# A two-helix minibinder against V-type ATPase subunit F

The starting design is a 63-residue minibinder that lays two helices across a largely hydrophobic face of its target, the putative V-type ATPase subunit F from Treponema. Every structure and effect described here is computed rather than measured.

Target sequence: MRLGCHQVTYCIIGEQELVLGFSLVGVHGFVVHSPEEAARAFSQVTRPPSGDRPAQVLILTQRAMSYLREEVRAWQMQGELPFVVEVPALHEQGNVRTSLRESIRQVIGAKV

Starting binder: MSEEEEIKEIKKKFLRHFSKIMDFISKNLRKMLKKGIYKDAELVKKSIKTMKELKKKLFDILN

Folding the sequences together gives this model.
């Protein structure tokens, strides 16, 4: 639950490891594995289906950005919210990705 | 190693990796301020503050 009126609303589109990690601190997100999934998630964030207020900051992983380059470029030219911040692909390094994925399972779901 | 020690090590590794990701986001937001790539400088500044608060929340949740 958001506690202060002064906090900025974040949303994330990217790989499961990052999306689930941010969910621990209340950041909503969309896990995407393809250009089609990324486009749908981006549309929901920038044009919410029920007229919900959009997030103020959108985090895109480097991989998600690669799926959305044209959409993000067009969006940024409009200057509307959310504004976009890209995350470098540090989590894509071999042992880091495996370690982070395993860590999330243990932190979120203790017995799987 | 005991199960409790394994869980502590997993949490420590997770915090280390995820904190690095959060720090990179904050760094990119600071770059936006320096380069003037924004329409609302106050929103970018608040975004940096919020990310620091999220990082602290993560630490508190896992400890």
């Amino acid at each position: 639950m958001r506690l202060g009126c002064h906090q900025v609303t974040y949303c994330i589109i990217g790989e499961q490891e990052l999306v689930l990690g941010f969910s621990l601190v209340g950041v909503h997100g969309f896990v995407v594995h393809s250009p089609e999934e990324a486009a749908r998630a981006f549309s929901q964030v920038t044009r919410p289906p029920s007229g919900d207020r959009p997030a103020q900051v959108l985090i895109l992983t480097q991989r998600a950005m690669s799926y959305l380059r044209e959409e993000v470029r067009a969006w940024q030219m409009q200057g509307e919210l959310p504004f976009v911040v890209e995350v470098p692909a540090l989590h894509e390094q071999g042992n880091v990705r495996t370690s982070l994925r395993e860590s999330i399972r243990q932190v979120i779901g203790a017995k799987v | 190693m005991s199960e409790e020690e394994e869980i502590k090590e997993i949490k420590k590794k997770f915090l280390r990796h995820f904190s690095k990701i959060m720090d990179f986001i904050s760094k990119n937001l600071r770059k936006m301020l320096k380069k003037g790539i924004y329409k609302d400088a106050e929103l970018v500044k608040k975004s940096i503050k919020t990310m620091k608060e999220l990082k602290k929340k993560l630490f508190d949740i896992l400890n």

Binder helix 1 runs from target Ser103 and Leu100, past Leu18 and Phe22, to the strand bearing Phe83 and Val87. Helix 2 returns across target Phe83, Val8, Tyr10 and Val25. All mutations are in the binder. Each variant is built on and compared with the reference, the best design so far, which is initially the starting design.

## The middle of helix 1 and the end of helix 2

With phenylalanine 14 to leucine, isoleucine 21 to glutamine and methionine 22 to phenylalanine, the binder is predicted to bind about as tightly as the reference. Leu14 trades target Leu24 for Val107, Gln21 hydrogen bonds to the backbone of target Pro88, and the new phenylalanine reaches target Val25. Helix 2 loses some packing, perhaps offsetting these gains, and the reference stays.

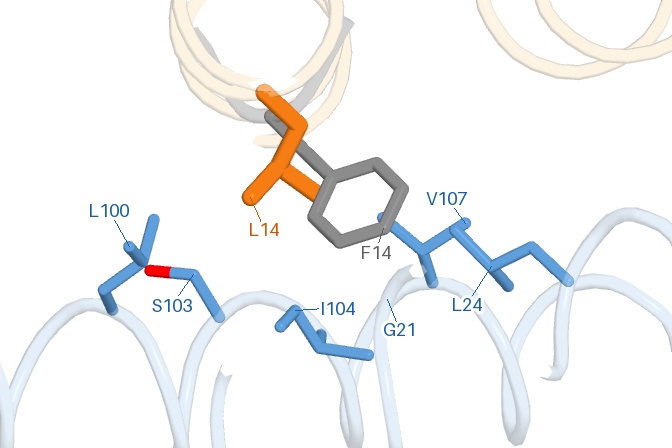
Phenylalanine 14 to leucine near target Leu100, Ile104 and Val107, with the old side chain gray, the new one orange and target residues blue. In every panel, a dashed line is a polar contact in that particular model; a bond that most other predictions lack is treated as absent in the text.

After lysine 39 to arginine, lysine 46 to proline and leucine 62 to tryptophan, the binder shows a large predicted loss in affinity. Arg39 gives up target Gly79, while Trp62 merely keeps target Val107. Position 46 hardly meets the target, but proline lacks a backbone NH and may disrupt helix 2.

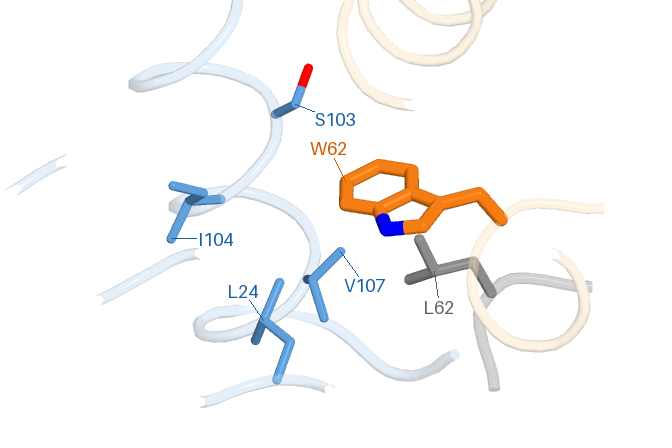
Leucine 62 to tryptophan near target Leu24, Ile104 and Val107.

## Helix 2 and the surface around target Tyr10

Following lysine 39 to glutamine and serine 47 to valine, predicted affinity decreases sharply. No reliable binding arrangement emerges, so the new contacts are unknown. Ser47 makes a backbone hydrogen bond to target Tyr10, a close approach that may leave little room for branched valine.

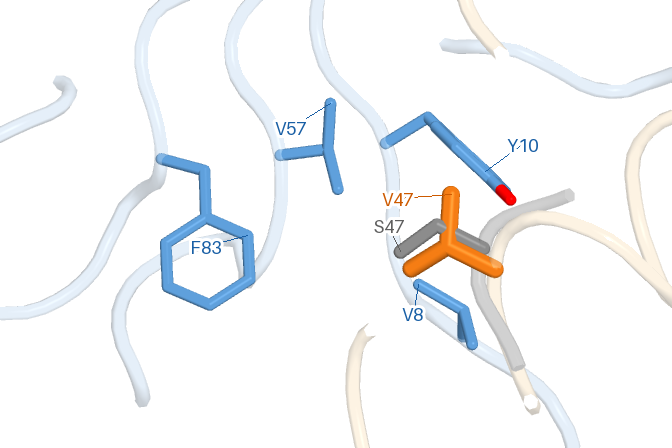
Serine 47 to valine near target Val8, Tyr10 and Phe83.

When it comes to lysine 46 to proline with serine 47 to tyrosine, modelled binding gets much worse. Again the binder cannot be placed with confidence. Proline could distort the helix, and a ring could crowd serine's position against target Tyr10.

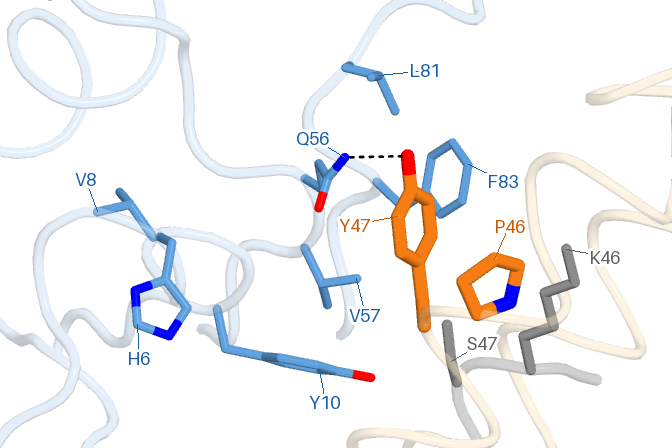
Serine 47 to tyrosine and lysine 46 to proline near target His6, Val8 and Tyr10.

## Contacts along both helices

Isoleucine 21 to tyrosine with threonine 50 to glycine leaves the predicted interaction about the same. Tyr21 keeps target Leu18 and adds Phe22, Pro88 and Leu90. Gly50 gives up threonine's packing on target Gln7, Val8 and Tyr10 and its hydrogen bond to the Val8 backbone. A gain and a loss may cancel, and neither mutation is kept.

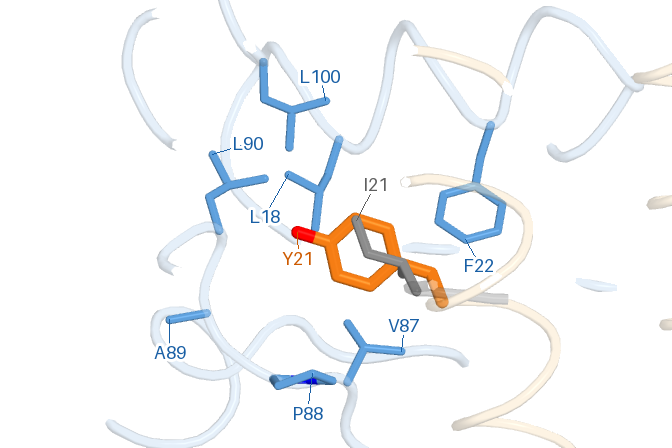
Isoleucine 21 to tyrosine near target Leu18, Phe22, Pro88 and Leu90.

The variant with lysine 13 to glutamate, methionine 51 to glutamine and isoleucine 61 to valine is predicted to fall far below the reference. It has no dependable placement. Lys13 normally hydrogen bonds to target Ser99, and Met51 covers target Tyr10 and Phe22. Reversing that charge or putting an amide against those rings could be costly, while Ile61 has little contact to lose.

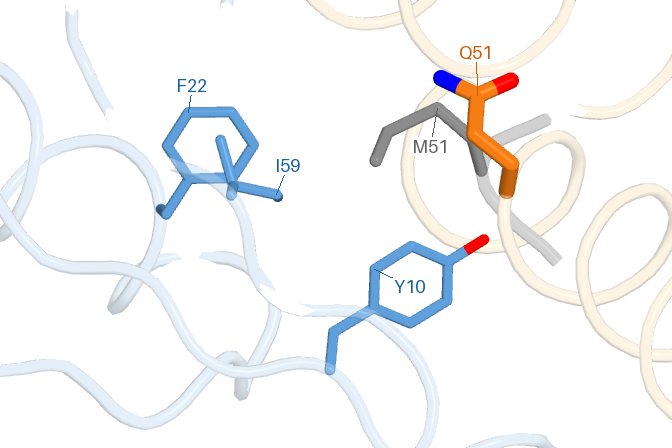
Methionine 51 to glutamine near target Tyr10, Phe22 and Ile59.

## The patches around target Phe83 and Phe22

With leucine 43 to isoleucine, glutamate 53 to aspartate and leucine 54 to threonine, the binder is expected to bind far more loosely. The modelled complex is too uncertain to read. In the reference, Leu43 nestles among target Val8, Gln56, Leu81 and Phe83, and Leu54 covers target Val25. All three replacements favor helices less, which may compound a poorer fit.

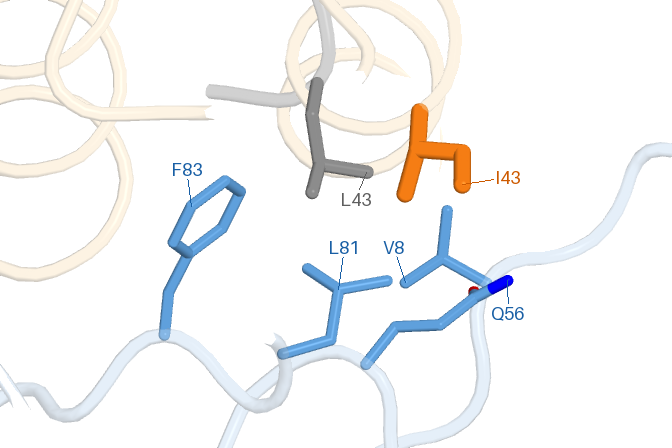
Leucine 43 to isoleucine near target Val8, Gln56, Leu81 and Phe83.

After histidine 17 to aspartate, leucine 43 to glutamine and leucine 54 to tyrosine, the computed loss in affinity is large. Asp17 only grazes target Val96, on which histidine packed, and Gln43 keeps only target Gln56. Tyr54 adds target Tyr10 and Val27, apparently too little to replace the lost hydrophobic packing.

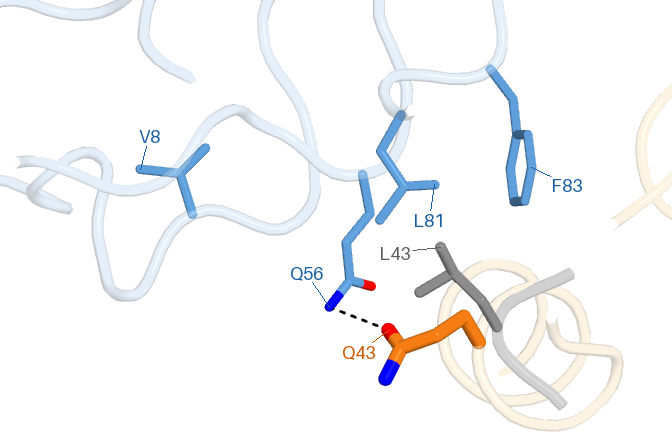
Leucine 43 to glutamine near target Val8, Gln56, Leu81 and Phe83.

Following phenylalanine 18 to tyrosine, leucine 43 to isoleucine and valine 44 to alanine, predicted affinity drops steeply. The binder shifts, and Tyr18 leaves target Leu100 while hydrogen bonding to the backbone of target Glu17, Leu18 and Gly21. Ile43 retains only target Leu81 and Phe83, and Ala44 scarcely reaches Phe83. The new polar bonds seem poor compensation for this packing.

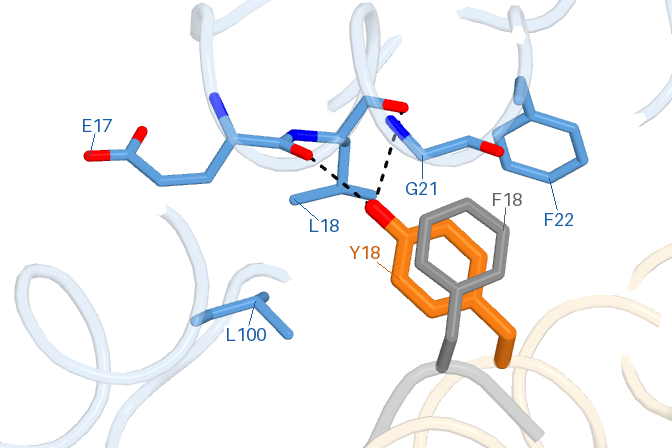
Phenylalanine 18 to tyrosine near target Glu17, Leu18, Gly21 and Phe22.

As for methionine 22 to isoleucine, asparagine 28 to aspartate and serine 47 to methionine, modelled binding gets much worse. No trustworthy complex forms. Met22 normally rests on target Phe22, and Asn28 hydrogen bonds to the target Glu86 backbone, where aspartate cannot donate. Crowding at position 47 would also fit, as with valine and tyrosine.

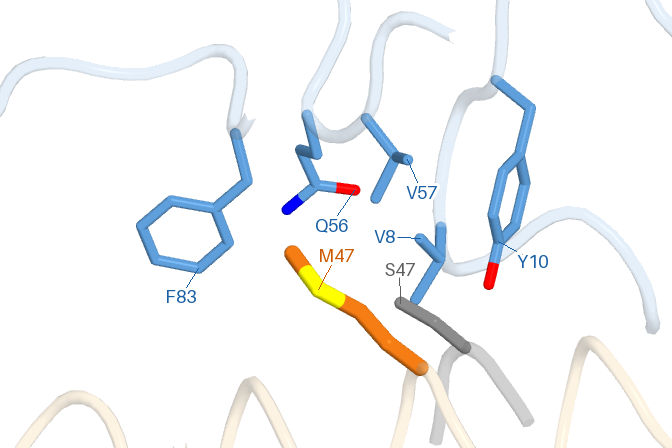
Serine 47 to methionine near target Val8, Tyr10 and Val57.

## Helix 1 from target Ser103 to Leu90

Phenylalanine 14 to isoleucine with isoleucine 21 to tyrosine strengthens the predicted interaction. Ile14 leaves target Leu24 and Leu100, keeps Ser103 and Ile104, and gains Val107, while binder Phe18 now reaches Ile104 too. Tyr21 spans target Leu18, Phe22, Val87 and Leu90, this time with binder Thr50 intact. Its broader coverage plausibly helps, though neither mutation is tested alone. This variant becomes the reference.

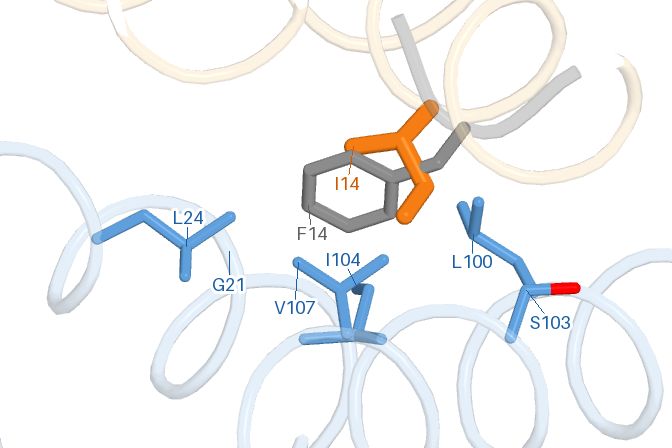
Phenylalanine 14 to isoleucine near target Ser103, Ile104 and Val107.

The variant with isoleucine 10 to phenylalanine, lysine 20 to alanine and lysine 46 to leucine is predicted to perform like the new reference. Phe10 adds target Gln106, Leu46 settles on target His6 and Val8, and position 20 stays out of steady contact. Binder Leu29 and Met32 lose target Phe83, possibly cancelling the gains. The reference stands.

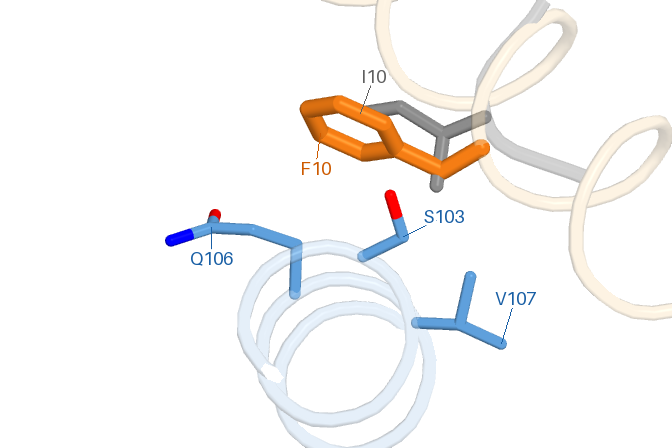
Isoleucine 10 to phenylalanine near target Ser103, Gln106 and Val107.

With tyrosine 21 to aspartate and isoleucine 61 to aspartate, the binder is expected to bind far more loosely. Its position becomes uncertain. Ile61 only brushes the target, so the likelier cause is replacing Tyr21 with a short, charged group facing hydrophobic target Leu18, Phe22 and Val87.

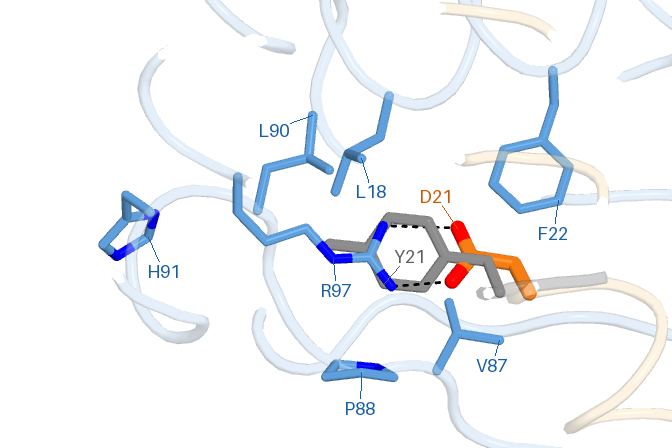
Tyrosine 21 to aspartate near target Leu18, Phe22, Val87 and Leu90.

## The target strand from Phe83 to Glu86

After leucine 43 to threonine, isoleucine 61 to leucine and leucine 62 to histidine, the binder shows a predicted loss in affinity. Thr43 keeps target Gln56 and Phe83 but loses Val8 and Leu81, again suggesting that leucine fits this hollow better. Leu61 gains packing on target Leu24, while His62 loses a faint contact with target Val107.

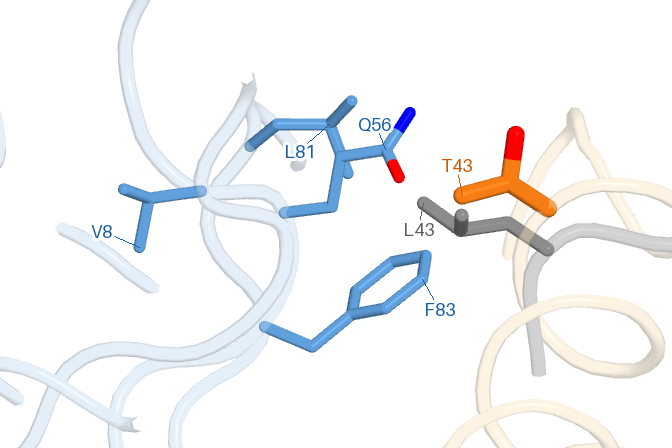
Leucine 43 to threonine near target Val8, Gln56, Leu81 and Phe83.

Following asparagine 28 to glutamine and lysine 46 to glutamate, predicted affinity is roughly maintained. Gln28 exchanges the hydrogen bond to the target Glu86 backbone for packing on Val85, so that bond appears replaceable. Glu46, like lysine, only skims target His6 and Val8. Neither mutation is carried forward.

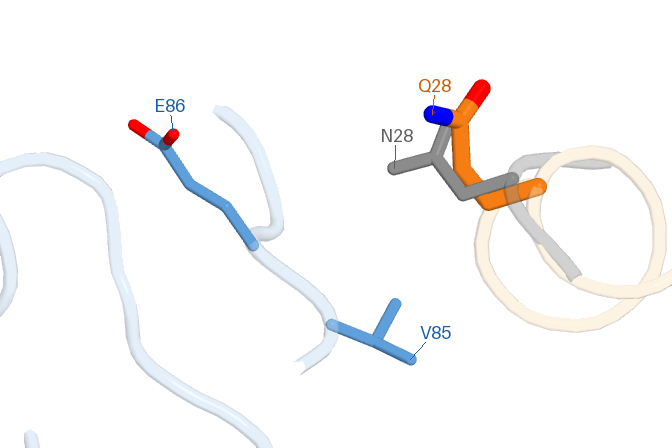
Asparagine 28 to glutamine near target Val85 and Glu86.

When it comes to asparagine 28 to leucine, leucine 43 to tyrosine and valine 44 to tyrosine, modelled binding gets worse. Leu28 makes the same exchange as glutamine. Both tyrosines meet target Phe83, but Tyr43 loses target Val8 and Gln56, and binder Leu29 and Met32 lose Phe83. Two rings may be too bulky here.

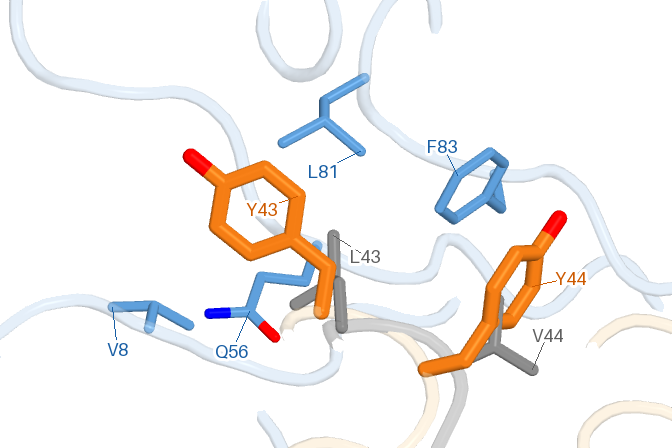
Leucine 43 and valine 44 to tyrosine near target Val8, Leu81 and Phe83.

## Helix 1 around target Leu100

Histidine 17 to tryptophan, phenylalanine 18 to tyrosine and methionine 22 to valine together weaken the predicted interaction. Trp17 spreads from target Leu100 onto Leu18, Gly21, Phe22 and Leu90. Tyr18 again hydrogen bonds to the target backbone, but loses Leu18, Leu100 and Ile104, and Val22 loses target Phe22. Tryptophan may be displacing its neighbor, and the hydroxyl may suit this nonpolar site poorly.

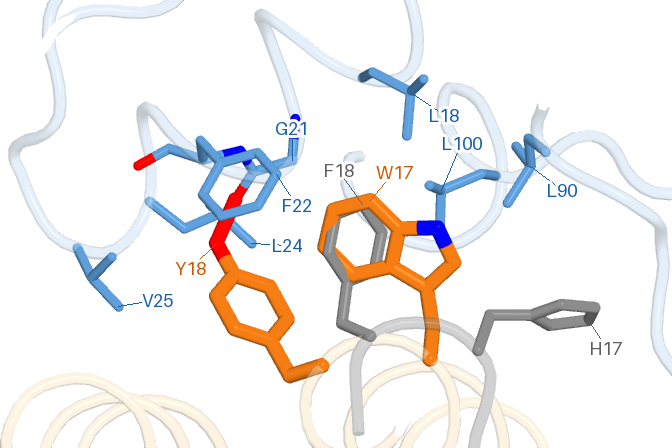
Phenylalanine 18 to tyrosine and histidine 17 to tryptophan near target Gly21, Phe22 and Leu100.

The variant with isoleucine 10 to lysine, lysine 13 to arginine and histidine 17 to isoleucine is predicted to outperform the reference. Lys10 keeps target Ser103 and adds a hydrogen bond to Gln106. Arg13 keeps target Ser99 and Leu100 and also bonds to the Val96 backbone, while Ile17 still covers Leu100. Binder Tyr21 gains hydrogen bonds to the backbone of target Pro88 and Ala89. Long donors plausibly suit this polar rim, though no single mutation can be credited. All three are kept.

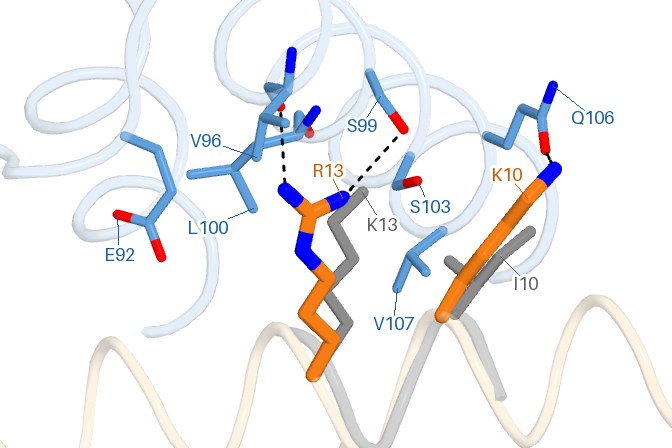
Lysine 13 to arginine and isoleucine 10 to lysine near target Val96, Ser99 and Gln106.

## What this target asks of a binder

That variant is the best design overall, with a confidently modelled interface and stronger predicted binding than the start. It carries Lys10, Arg13, Ile14, Ile17 and Tyr21.

Final binder: MSEEEEIKEKKKRILRIFSKYMDFISKNLRKMLKKGIYKDAELVKKSIKTMKELKKKLFDILN

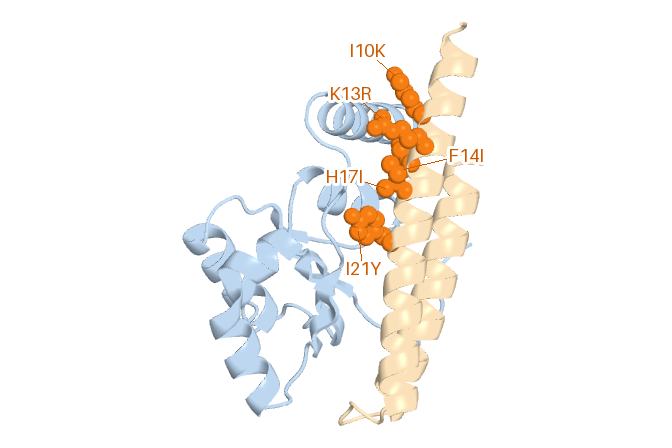
The whole final complex, with the target pale blue, the binder pale orange and the side chains that differ from the start as orange spheres.

These lessons are inferences from combined mutations. On helix 1, the predictions favor a hydrophobic core: isoleucine at 14 and 17 against target Ile104 and Leu100, and Phe18, Met22 and Ile25 around target Phe22. They favor tyrosine at 21, which packs and also bonds to the target loop at Pro88, and long hydrogen bond donors at 10 and 13.

On helix 2, they favor leucine at 43 and valine at 44 beside target Phe83, a small serine at 47, and nonpolar Met51 and Leu54 over target Tyr10 and Val25. Binder positions 20, 28 and 46 tolerate some substitution. The predictions argue against proline at 46, larger side chains at 47, replacing Leu43, a hydroxyl on the ring at 18, and acidic residues at 13, 17 or 21.